Designing a nanobody against a CheW-like protein

The target is a CheW-like protein from Umboniibacter: MSFVDHPLLEKPSADIPTLLMSLGEMSVALPTMSVAEIVSGVTIRPVKDGPKWLAGEVRWRERAVPLIDLQYLATEREFDYQDGAPIAVLNSAGGSDHYRFFAIRLQTVPRILRLMAPDLAAVENVTLPGMTMALQIHEQQYWLPDLVEIEQHWIEYVEQLAKR

The starting nanobody, numbered sequentially along its chain, is: QVQLVESGGGLVQAGGSLRLSCTASGYIDGIVLMAWYRQAPGKERELVAAIFITGSTEYADSVKGRFTISRDNTKNTVSLQMDSLKPEDTAVYYCNAVALNRLGLPLEEFWGQGTQVTVSS

Backbone model:
């Protein structure tokens, strides 16, 4: 056991490492623990006759992961992502390993900030589909995604397919 | 690939009960639903009951109120409790699963080999 691994030398965290991510015309914030990986240069396999919020499927760690156009899901407005734009693979609240992950499209590589409670101000009286709340962070508004609600859109889609 | 193994079939008197069980193995994480179908001699295979990954259930009209489909906590075993059995319930009962495979869509369908249920008068 090295000096740096000793429990008495660990200090309590006073901040929350947070990823700030642009989706195009809107931005979202998530704690880093909600994000499994940021990946670039993925090949998107389109889904025939799928809903517009479903950009397709991507291969990640030997599995297919649904790729969600979260800006479209939230706003019904399209954004033209550049080839090679990154995606964020997110942890979900699902009970099975196959439904544990989904991905969202990003405009650019995220920023990481360590945020403390005074850095965050809830924005009252605003709502958006797929979002828990809005936060003001250093003069810019970010939405906090509702990962459970977003995952449910994918689950309902595959259940509809299974009913055919 | 998902493999399904049924158990619990047999001979029972009318009015009796049986509990069928189906255990899935292999790549089970993509299962969207599991179901029981049955096929009586000379008849087409018909849906009996289904349970979805969300927990919602569906039943054939002929078994509503008598049969109950359920899933264990691991979600890889489903059971069909069959109460108030009638001679008309005599059939081979098949377990069925519909799943996403590891490479995603399209959905795949899997079947067990079947278990005989015989209800005598």
């Amino acid at each position: 056991m090295s000096f740096v691994d000793h429990p008495l030398l660990e200090k309590p965290s006073a901040d929350i490492p947070t990823l700030l991510m642009s989706l195009g015309e809107m931005s979202v914030a998530l704690p880093t623990m909600s994000v499994a990986e940021i990946v670039s240069g993925v090949t998107i396999r389109p889904v025939k006759d799928g809903p517009k919020w479903l950009a397709g499927e991507v291969r990640w760690r030997e599995r297919a992961v649904p790729l969600i156009d979260l800006q479209y899901l939230a706003t019904e407005r399209e954004f033209d992502y550049q080839d090679g734009a990154p995606i964020a693979v997110l942890n979900s609240a699902g009970g099975s390993d196959h439904y544990r992950f989904f991905a969202i499209r990003l405009q650019t590589v995220p920023r990481i900030l360590r945020l403390m409670a005074p850095d965050l101000a809830a924005v009252e009286n605003v709502t958006l589909p797929g979002m828990t709340m809005a936060l003001q962070i250093h003069e810019q508004q970010y939405w906090l995604p509702d990962l459970v609600e977003i995952e449910q859109h994918w689950i309902e889609y595959v259940e509809q397919l299974a009913k055919r | 690939q998902v493999q399904l193994v049924e158990s619990g079939g047999g001979l029972v008197q009318a009015g009796g009960s049986l509990r069928l069980s189906c255990t899935a193995s292999g790549y089970i994480d993509g299962i969207v639903l599991m179901a029981w179908y049955r096929q009586a001699p000379g008849k087409e295979r018909e849906l009996v009951a289904a349970i979805f990954i969300t927990g919602s259930t569906e039943y054939a009209d002929s078994v509503k109120g008598r049969f109950t489909i359920s899933r264990d906590n691991t979600k890889n075993t489903v059971s069909l409790q069959m109460d108030s059995l009638k001679p008309e319930d005599t059939a081979v009962y098949y377990c069925n699963a519909v799943a996403l495979n590891r490479l995603g869509l399209p959905l795949e369908e899997f079947w067990g080999q079947g278990t005989q249920v015989t209800v005598s008068s």

However plausible they look, the structures and binding effects described here are predictions, not measurements.

Problem. What happens when the nanobody takes Tyr27→Phe in CDR1, with Gly104→Thr and Leu105→Ile in CDR3?

Solution. Predicted binding is far weaker, and the variant cannot be placed reliably on the target. Phenylalanine lacks the hydroxyl of Tyr27, a residue that hydrogen-bonds to target His98. Both CDR3 mutations put branching next to the backbone, which might disturb the backbone hydrogen bonds between position 105 and target Arg45 and Glu57. The starting design remains the parent, the best design so far and the basis of the next variant.

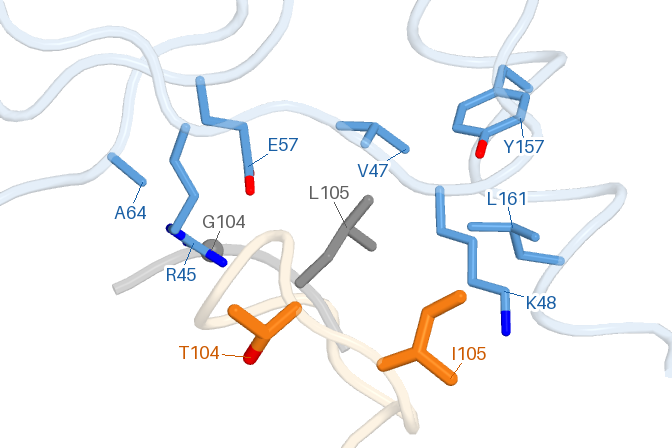
Leu105→Ile and Gly104→Thr overlaid on the parent's pose near target Arg45, Val47 and Glu57, with old side chains gray, new ones orange and target residues blue. The close-ups each come from a single predicted structure, whose polar contacts are dashed; only those that persist from model to model count as bonds in the text.

Problem. What does Leu103→Trp in CDR3 do alone?

Solution. The modelled interaction gets stronger. Tryptophan keeps the backbone hydrogen bond to target Arg45 and also lies against target Arg59, plausibly because a broad ring suits an arginine side chain. This seems to outweigh losses elsewhere, including CDR1 hydrogen bonds to target Ser96 and His98. The variant becomes the parent.

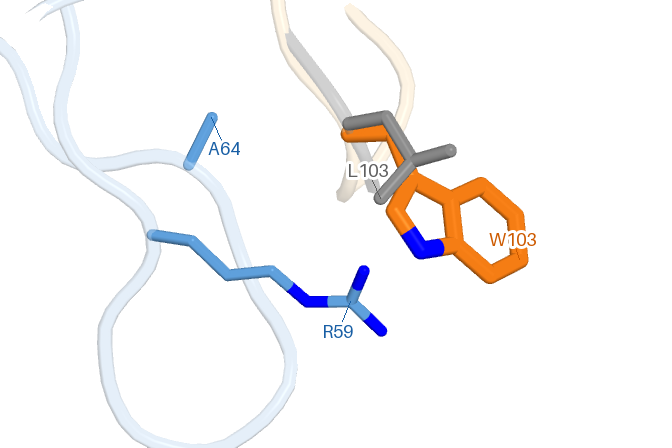
Leu103→Trp beside target Arg59 and Ala64.

Problem. How do Phe52→Tyr, Ile53→Tyr and Thr54→Ser fare together in CDR2?

Solution. Predicted affinity rises, and all three are carried forward. Tyr52 still meets target Glu159 and Lys163, and Ser54 preserves threonine's hydrogen bonds to Glu159. Where Ile53 rests on that glutamate, Tyr53 makes a backbone hydrogen bond to it and reaches target Tyr99 and Ile155. An aromatic ring covering this largely nonpolar patch may explain the gain, though no mutation is tested alone.

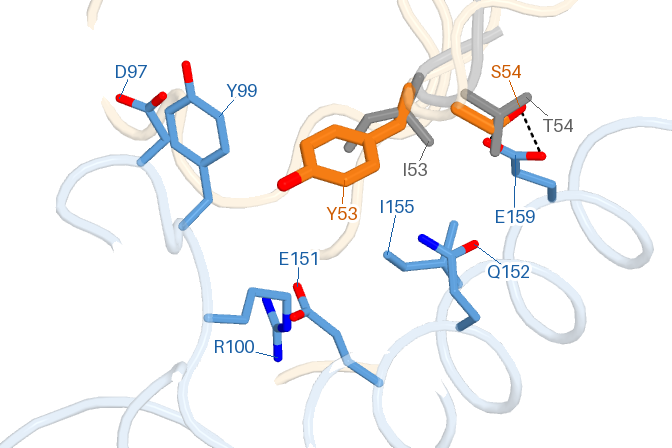
Ile53→Tyr and Thr54→Ser with target Tyr99, Ile155 and Glu159.

Problem. Take one mutation in each CDR: Asp29→Ser, Tyr53→Val and Gly104→Lys. What follows?

Solution. The calculation strongly disfavors this variant. Val53 touches target His98 and Glu159 but gives up Tyr99 and Ile155. Ser29 finds no steady partner, and Lys104 only grazes the target, as glycine does. Binder Trp103 also loses its hold on target Arg45 and Arg59, so the cost may be spread over CDR2 and CDR3.

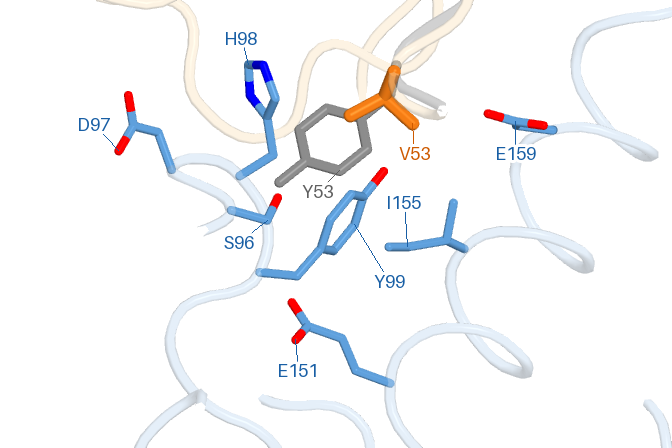
Tyr53→Val near target His98, Tyr99, Ile155 and Glu159.

Problem. What about Tyr52→Trp in CDR2, with Leu100→Gln and Leu107→Ser in CDR3?

Solution. Predicted affinity falls sharply, and no dependable binding arrangement emerges. In the parent, Leu100 lies against target Arg100, Trp154 and Val158, while Leu107 covers target Leu161 and Ala162. Polar replacements probably suit this mostly hydrophobic surface poorly, although the larger ring at binder position 52 could also contribute.

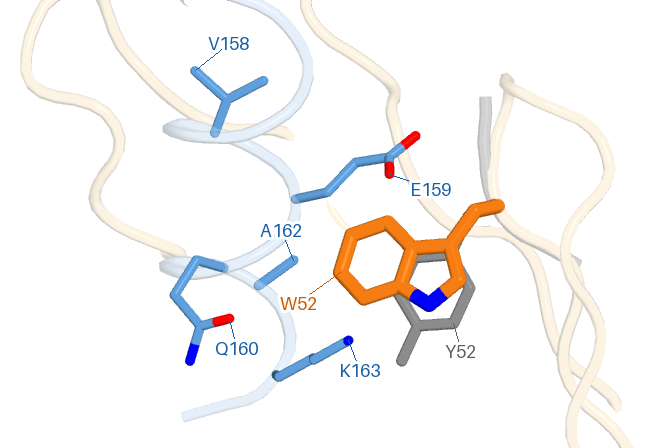
Tyr52→Trp overlaid on the parent's pose near target Glu159, Ala162 and Lys163.

Problem. Where do Tyr52→His and Tyr53→Met in CDR2, plus Leu105→Trp in CDR3, take the design?

Solution. The modelled interaction gets much weaker, and the variant's placement is too uncertain to read contacts from. The parent's Leu105 sits among target Val47, Glu57 and Leu161, where tryptophan may be too bulky. Both CDR2 tyrosines go at the same time, so the cause stays open.

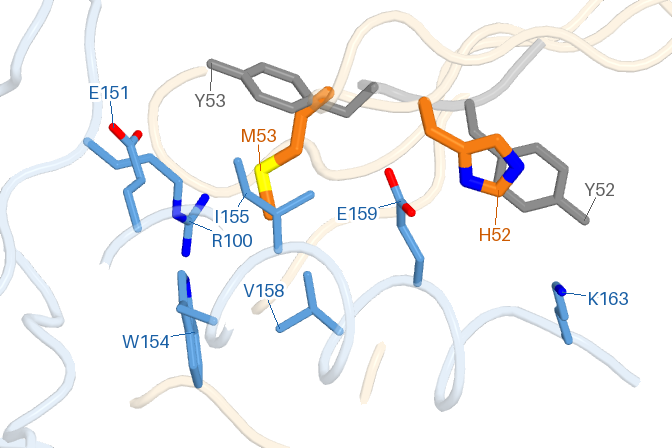
Tyr53→Met and Tyr52→His with target Ile155, Glu159 and Lys163.

Problem. What would you expect from Gly30→Leu in CDR1, Ser54→Asp in CDR2 and Arg102→Leu in CDR3?

Solution. The set is predicted to impair binding severely, and it yields no trustworthy complex. Ser54 hydrogen-bonds to target Glu159 in the parent, so aspartate would bring like charges together. Leu102 removes a positive charge beside target Glu62, and Leu30 may restrict a flexible backbone. Any of these could matter.

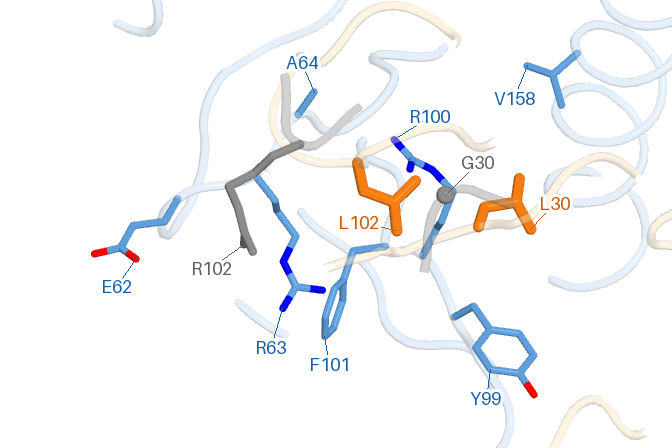
Arg102→Leu and Gly30→Leu overlaid on the parent's pose near target Glu62, Ala64 and Arg100.

Problem. Suppose Tyr53→Ile and Trp103→Leu restore two starting residues, while Gly104→Ser adds a small side chain. What is the result?

Solution. Predicted binding is much weaker. Ile53 contacts target His98, Tyr99 and Glu159, but loses Ile155 and the backbone hydrogen bond to Glu159. Leu103 and Ser104 only brush the surface, and binder Leu105 leaves target Val47. A new backbone hydrogen bond between binder Gly30 and target Tyr99 apparently cannot compensate.

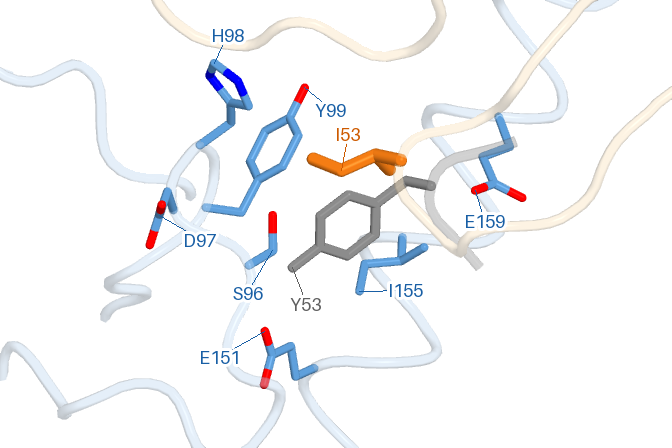
Tyr53→Ile among target His98, Tyr99, Ile155 and Glu159.

Problem. How does the parent respond to Asp29→Asn in CDR1, with Trp103→Asn and Gly104→Leu in CDR3?

Solution. The calculation favors this variant, which becomes the parent. Asn29 stays peripheral, and Asn103 gives up tryptophan's close contacts with target Arg45, Arg59 and Arg63. Where glycine hardly reaches the surface, however, Leu104 nestles against target Glu57, Ala64, Val65, Pro66 and Trp154. Binder Arg102 also trades a backbone hydrogen bond with target Ala64 for one with Arg59. Leucine's fit in a mostly hydrophobic site is the likeliest source of the gain, but the mutations are not separated.

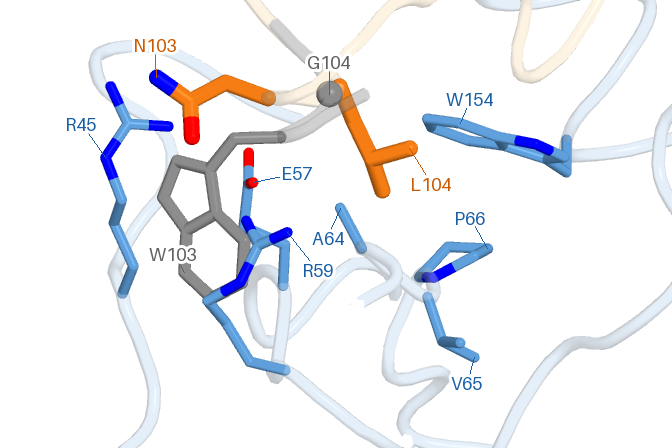
Trp103→Asn and Gly104→Leu with target Arg59, Ala64, Val65, Pro66 and Trp154.

Problem. What comes of Asn29→Phe and Val32→Asn in CDR1, together with Ser54→Arg in CDR2?

Solution. There is a large fall in predicted affinity. Arg54 looks well placed, with a salt bridge to target Glu159 and a hydrogen bond to target Gln152, so its contacts do not explain the result. Phe29 scarcely engages. Asn32 keeps target Val158 but loses Glu159, and binder Ile31 loses its backbone hydrogen bond to target Tyr99, which suggests that CDR1 is unsettled.

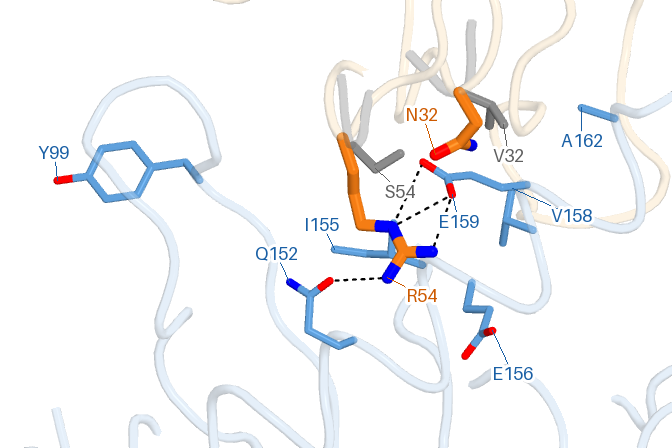
Ser54→Arg and Val32→Asn near target Gln152, Val158 and Glu159.

Problem. What does Val32→Trp in CDR1 do by itself?

Solution. It is predicted to impair binding greatly. Tryptophan retains valine's contacts with target Val158 and Glu159 and adds Ile155. Yet target Tyr99 loses both its backbone hydrogen bond with binder Ile31 and its contact with binder Tyr53. The large ring seems to gain surface at its neighbours' expense.

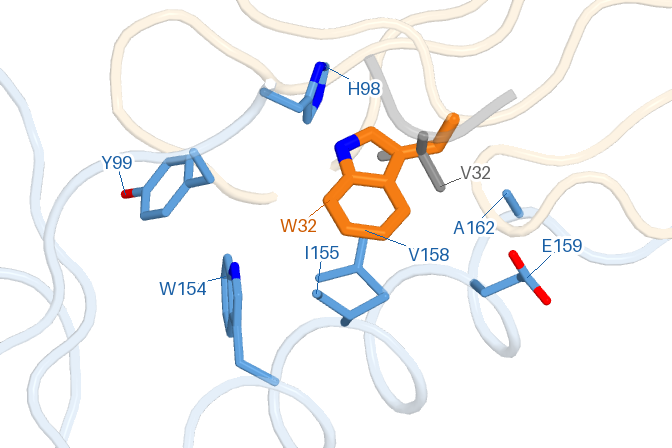
Val32→Trp beside target Tyr99, Ile155, Val158 and Glu159.

Problem. Within CDR3, what is the effect of Val98→Ile, Asn103→Leu and Leu104→Ser?

Solution. The modelled interaction gets far weaker, with no reliable placement of the nanobody. Val98 adjoins target Ala162 in the parent, and Asn103 makes only light contact. Serine is probably too small and polar to replace Leu104 against target Val65, Pro66 and Trp154.

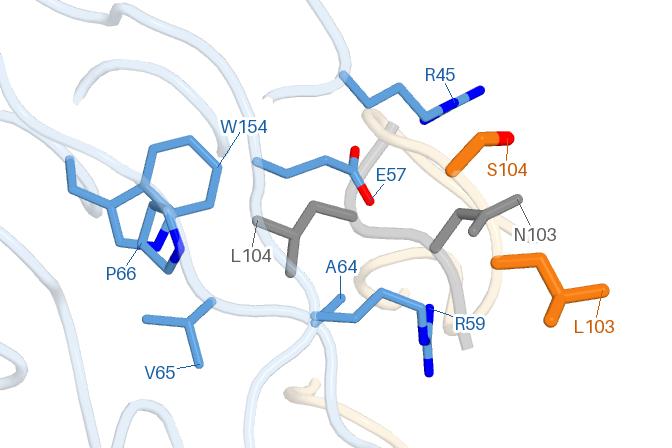
Leu104→Ser and Asn103→Leu overlaid on the parent's pose near target Arg45, Pro66 and Trp154.

Problem. And if Val98→Ile and Asn103→Leu are paired instead with Tyr53→Ile in CDR2?

Solution. Predicted binding is weaker than the parent's. Ile98 still touches target Ala162, and Leu103 gains a backbone hydrogen bond to target Arg45. But Ile53 abandons target Tyr99 and Ile155, while binder Leu33 and Arg102 lose target Ala162 and Arg59, respectively. The decline is milder than in the previous variant, which points to Leu104→Ser as a costly mutation there.

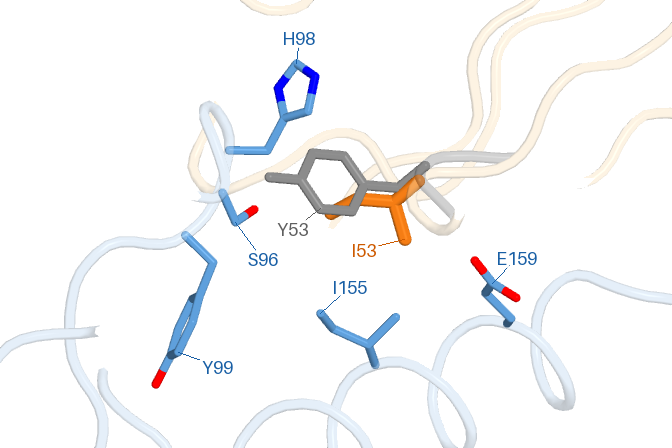
Tyr53→Ile with target Tyr99, Ile155 and Glu159.

Problem. Val32→Ile adds a single carbon to CDR1. How does it fare?

Solution. It is disfavored by the calculation. Isoleucine meets target Val158 and Glu159 just as valine does, but the backbone hydrogen bond between binder Ile31 and target Tyr99 disappears. Asparagine and tryptophan here are accompanied by the same loss, so valine may best hold this loop in place.

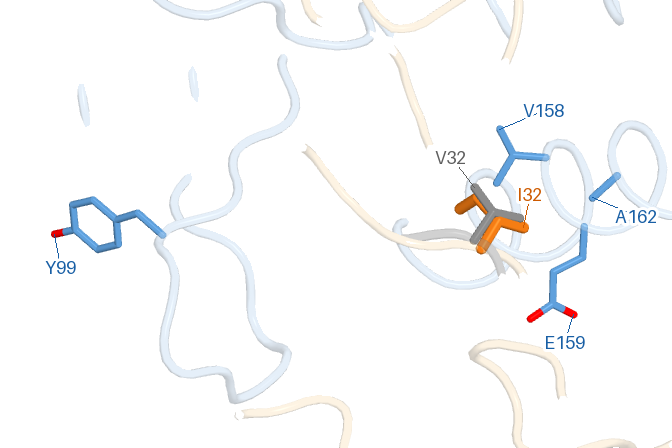
Val32→Ile near target Tyr99, Val158 and Glu159.

Problem. What do Tyr52→Leu in CDR2 and Asn103→Asp and Leu104→Gly in CDR3 do together?

Solution. Predicted affinity falls. Leu52 contacts target Glu159 and Lys163, and Asp103 gains a salt bridge to target Arg59 and a backbone hydrogen bond to Arg45. Gly104, however, vacates the site beside target Val65, Pro66 and Trp154. The new polar contacts seem not to repay that lost packing, and the parent stays.

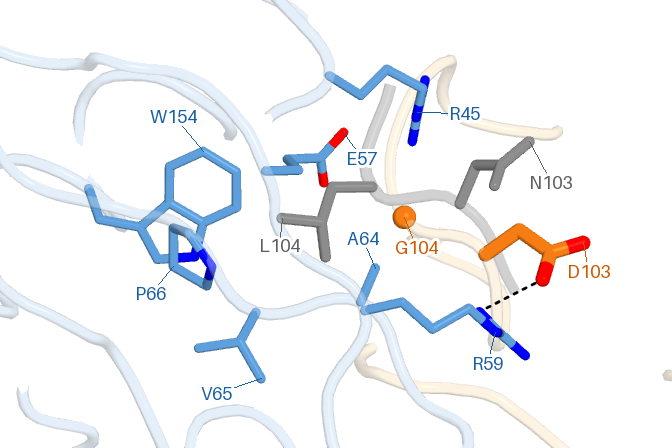
Leu104→Gly and Asn103→Asp with target Arg45, Arg59, Pro66 and Trp154.

The best design overall carries Asp29→Asn, Phe52→Tyr, Ile53→Tyr, Thr54→Ser, Leu103→Asn and Gly104→Leu. Its predicted binding is far stronger than the starting design's, and its interface is modelled with confidence. Its sequence is: QVQLVESGGGLVQAGGSLRLSCTASGYINGIVLMAWYRQAPGKERELVAAIYYSGSTEYADSVKGRFTISRDNTKNTVSLQMDSLKPEDTAVYYCNAVALNRNLLPLEEFWGQGTQVTVSS

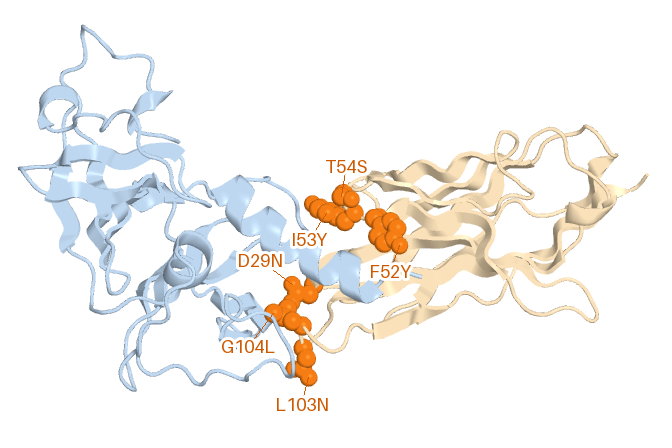
The whole final complex, with the target pale blue, the binder pale orange and side chains that differ from the start as orange spheres.

What does this target want from a binder? In CDR3, the predictions favor medium-sized hydrophobic side chains: Leu104 against target Val65, Pro66 and Trp154, Leu105 against target Val47 and Leu161, Leu107 over target Leu161 and Ala162, and Leu100 by target Tyr99. Binder position 103 is more adaptable, with tryptophan favored beside Gly104 and asparagine accommodated beside Leu104. In CDR2, they favor tyrosines at 52 and 53, the latter spanning target Tyr99 and Ile155, and a small hydroxyl side chain at 54 for target Glu159. In CDR1, they favor Val32, with Ile31 keeping its backbone hydrogen bond to target Tyr99.

The clearest thing to avoid, tested by single mutations, is enlarging binder Val32. Less directly, the combined mutations argue against polar replacements for the CDR3 leucines, glycine at 104, another shape at 105, a nonaromatic residue at 53 and a charge at 54. In these predictions, a new salt bridge does not rescue a variant that gives up close packing elsewhere.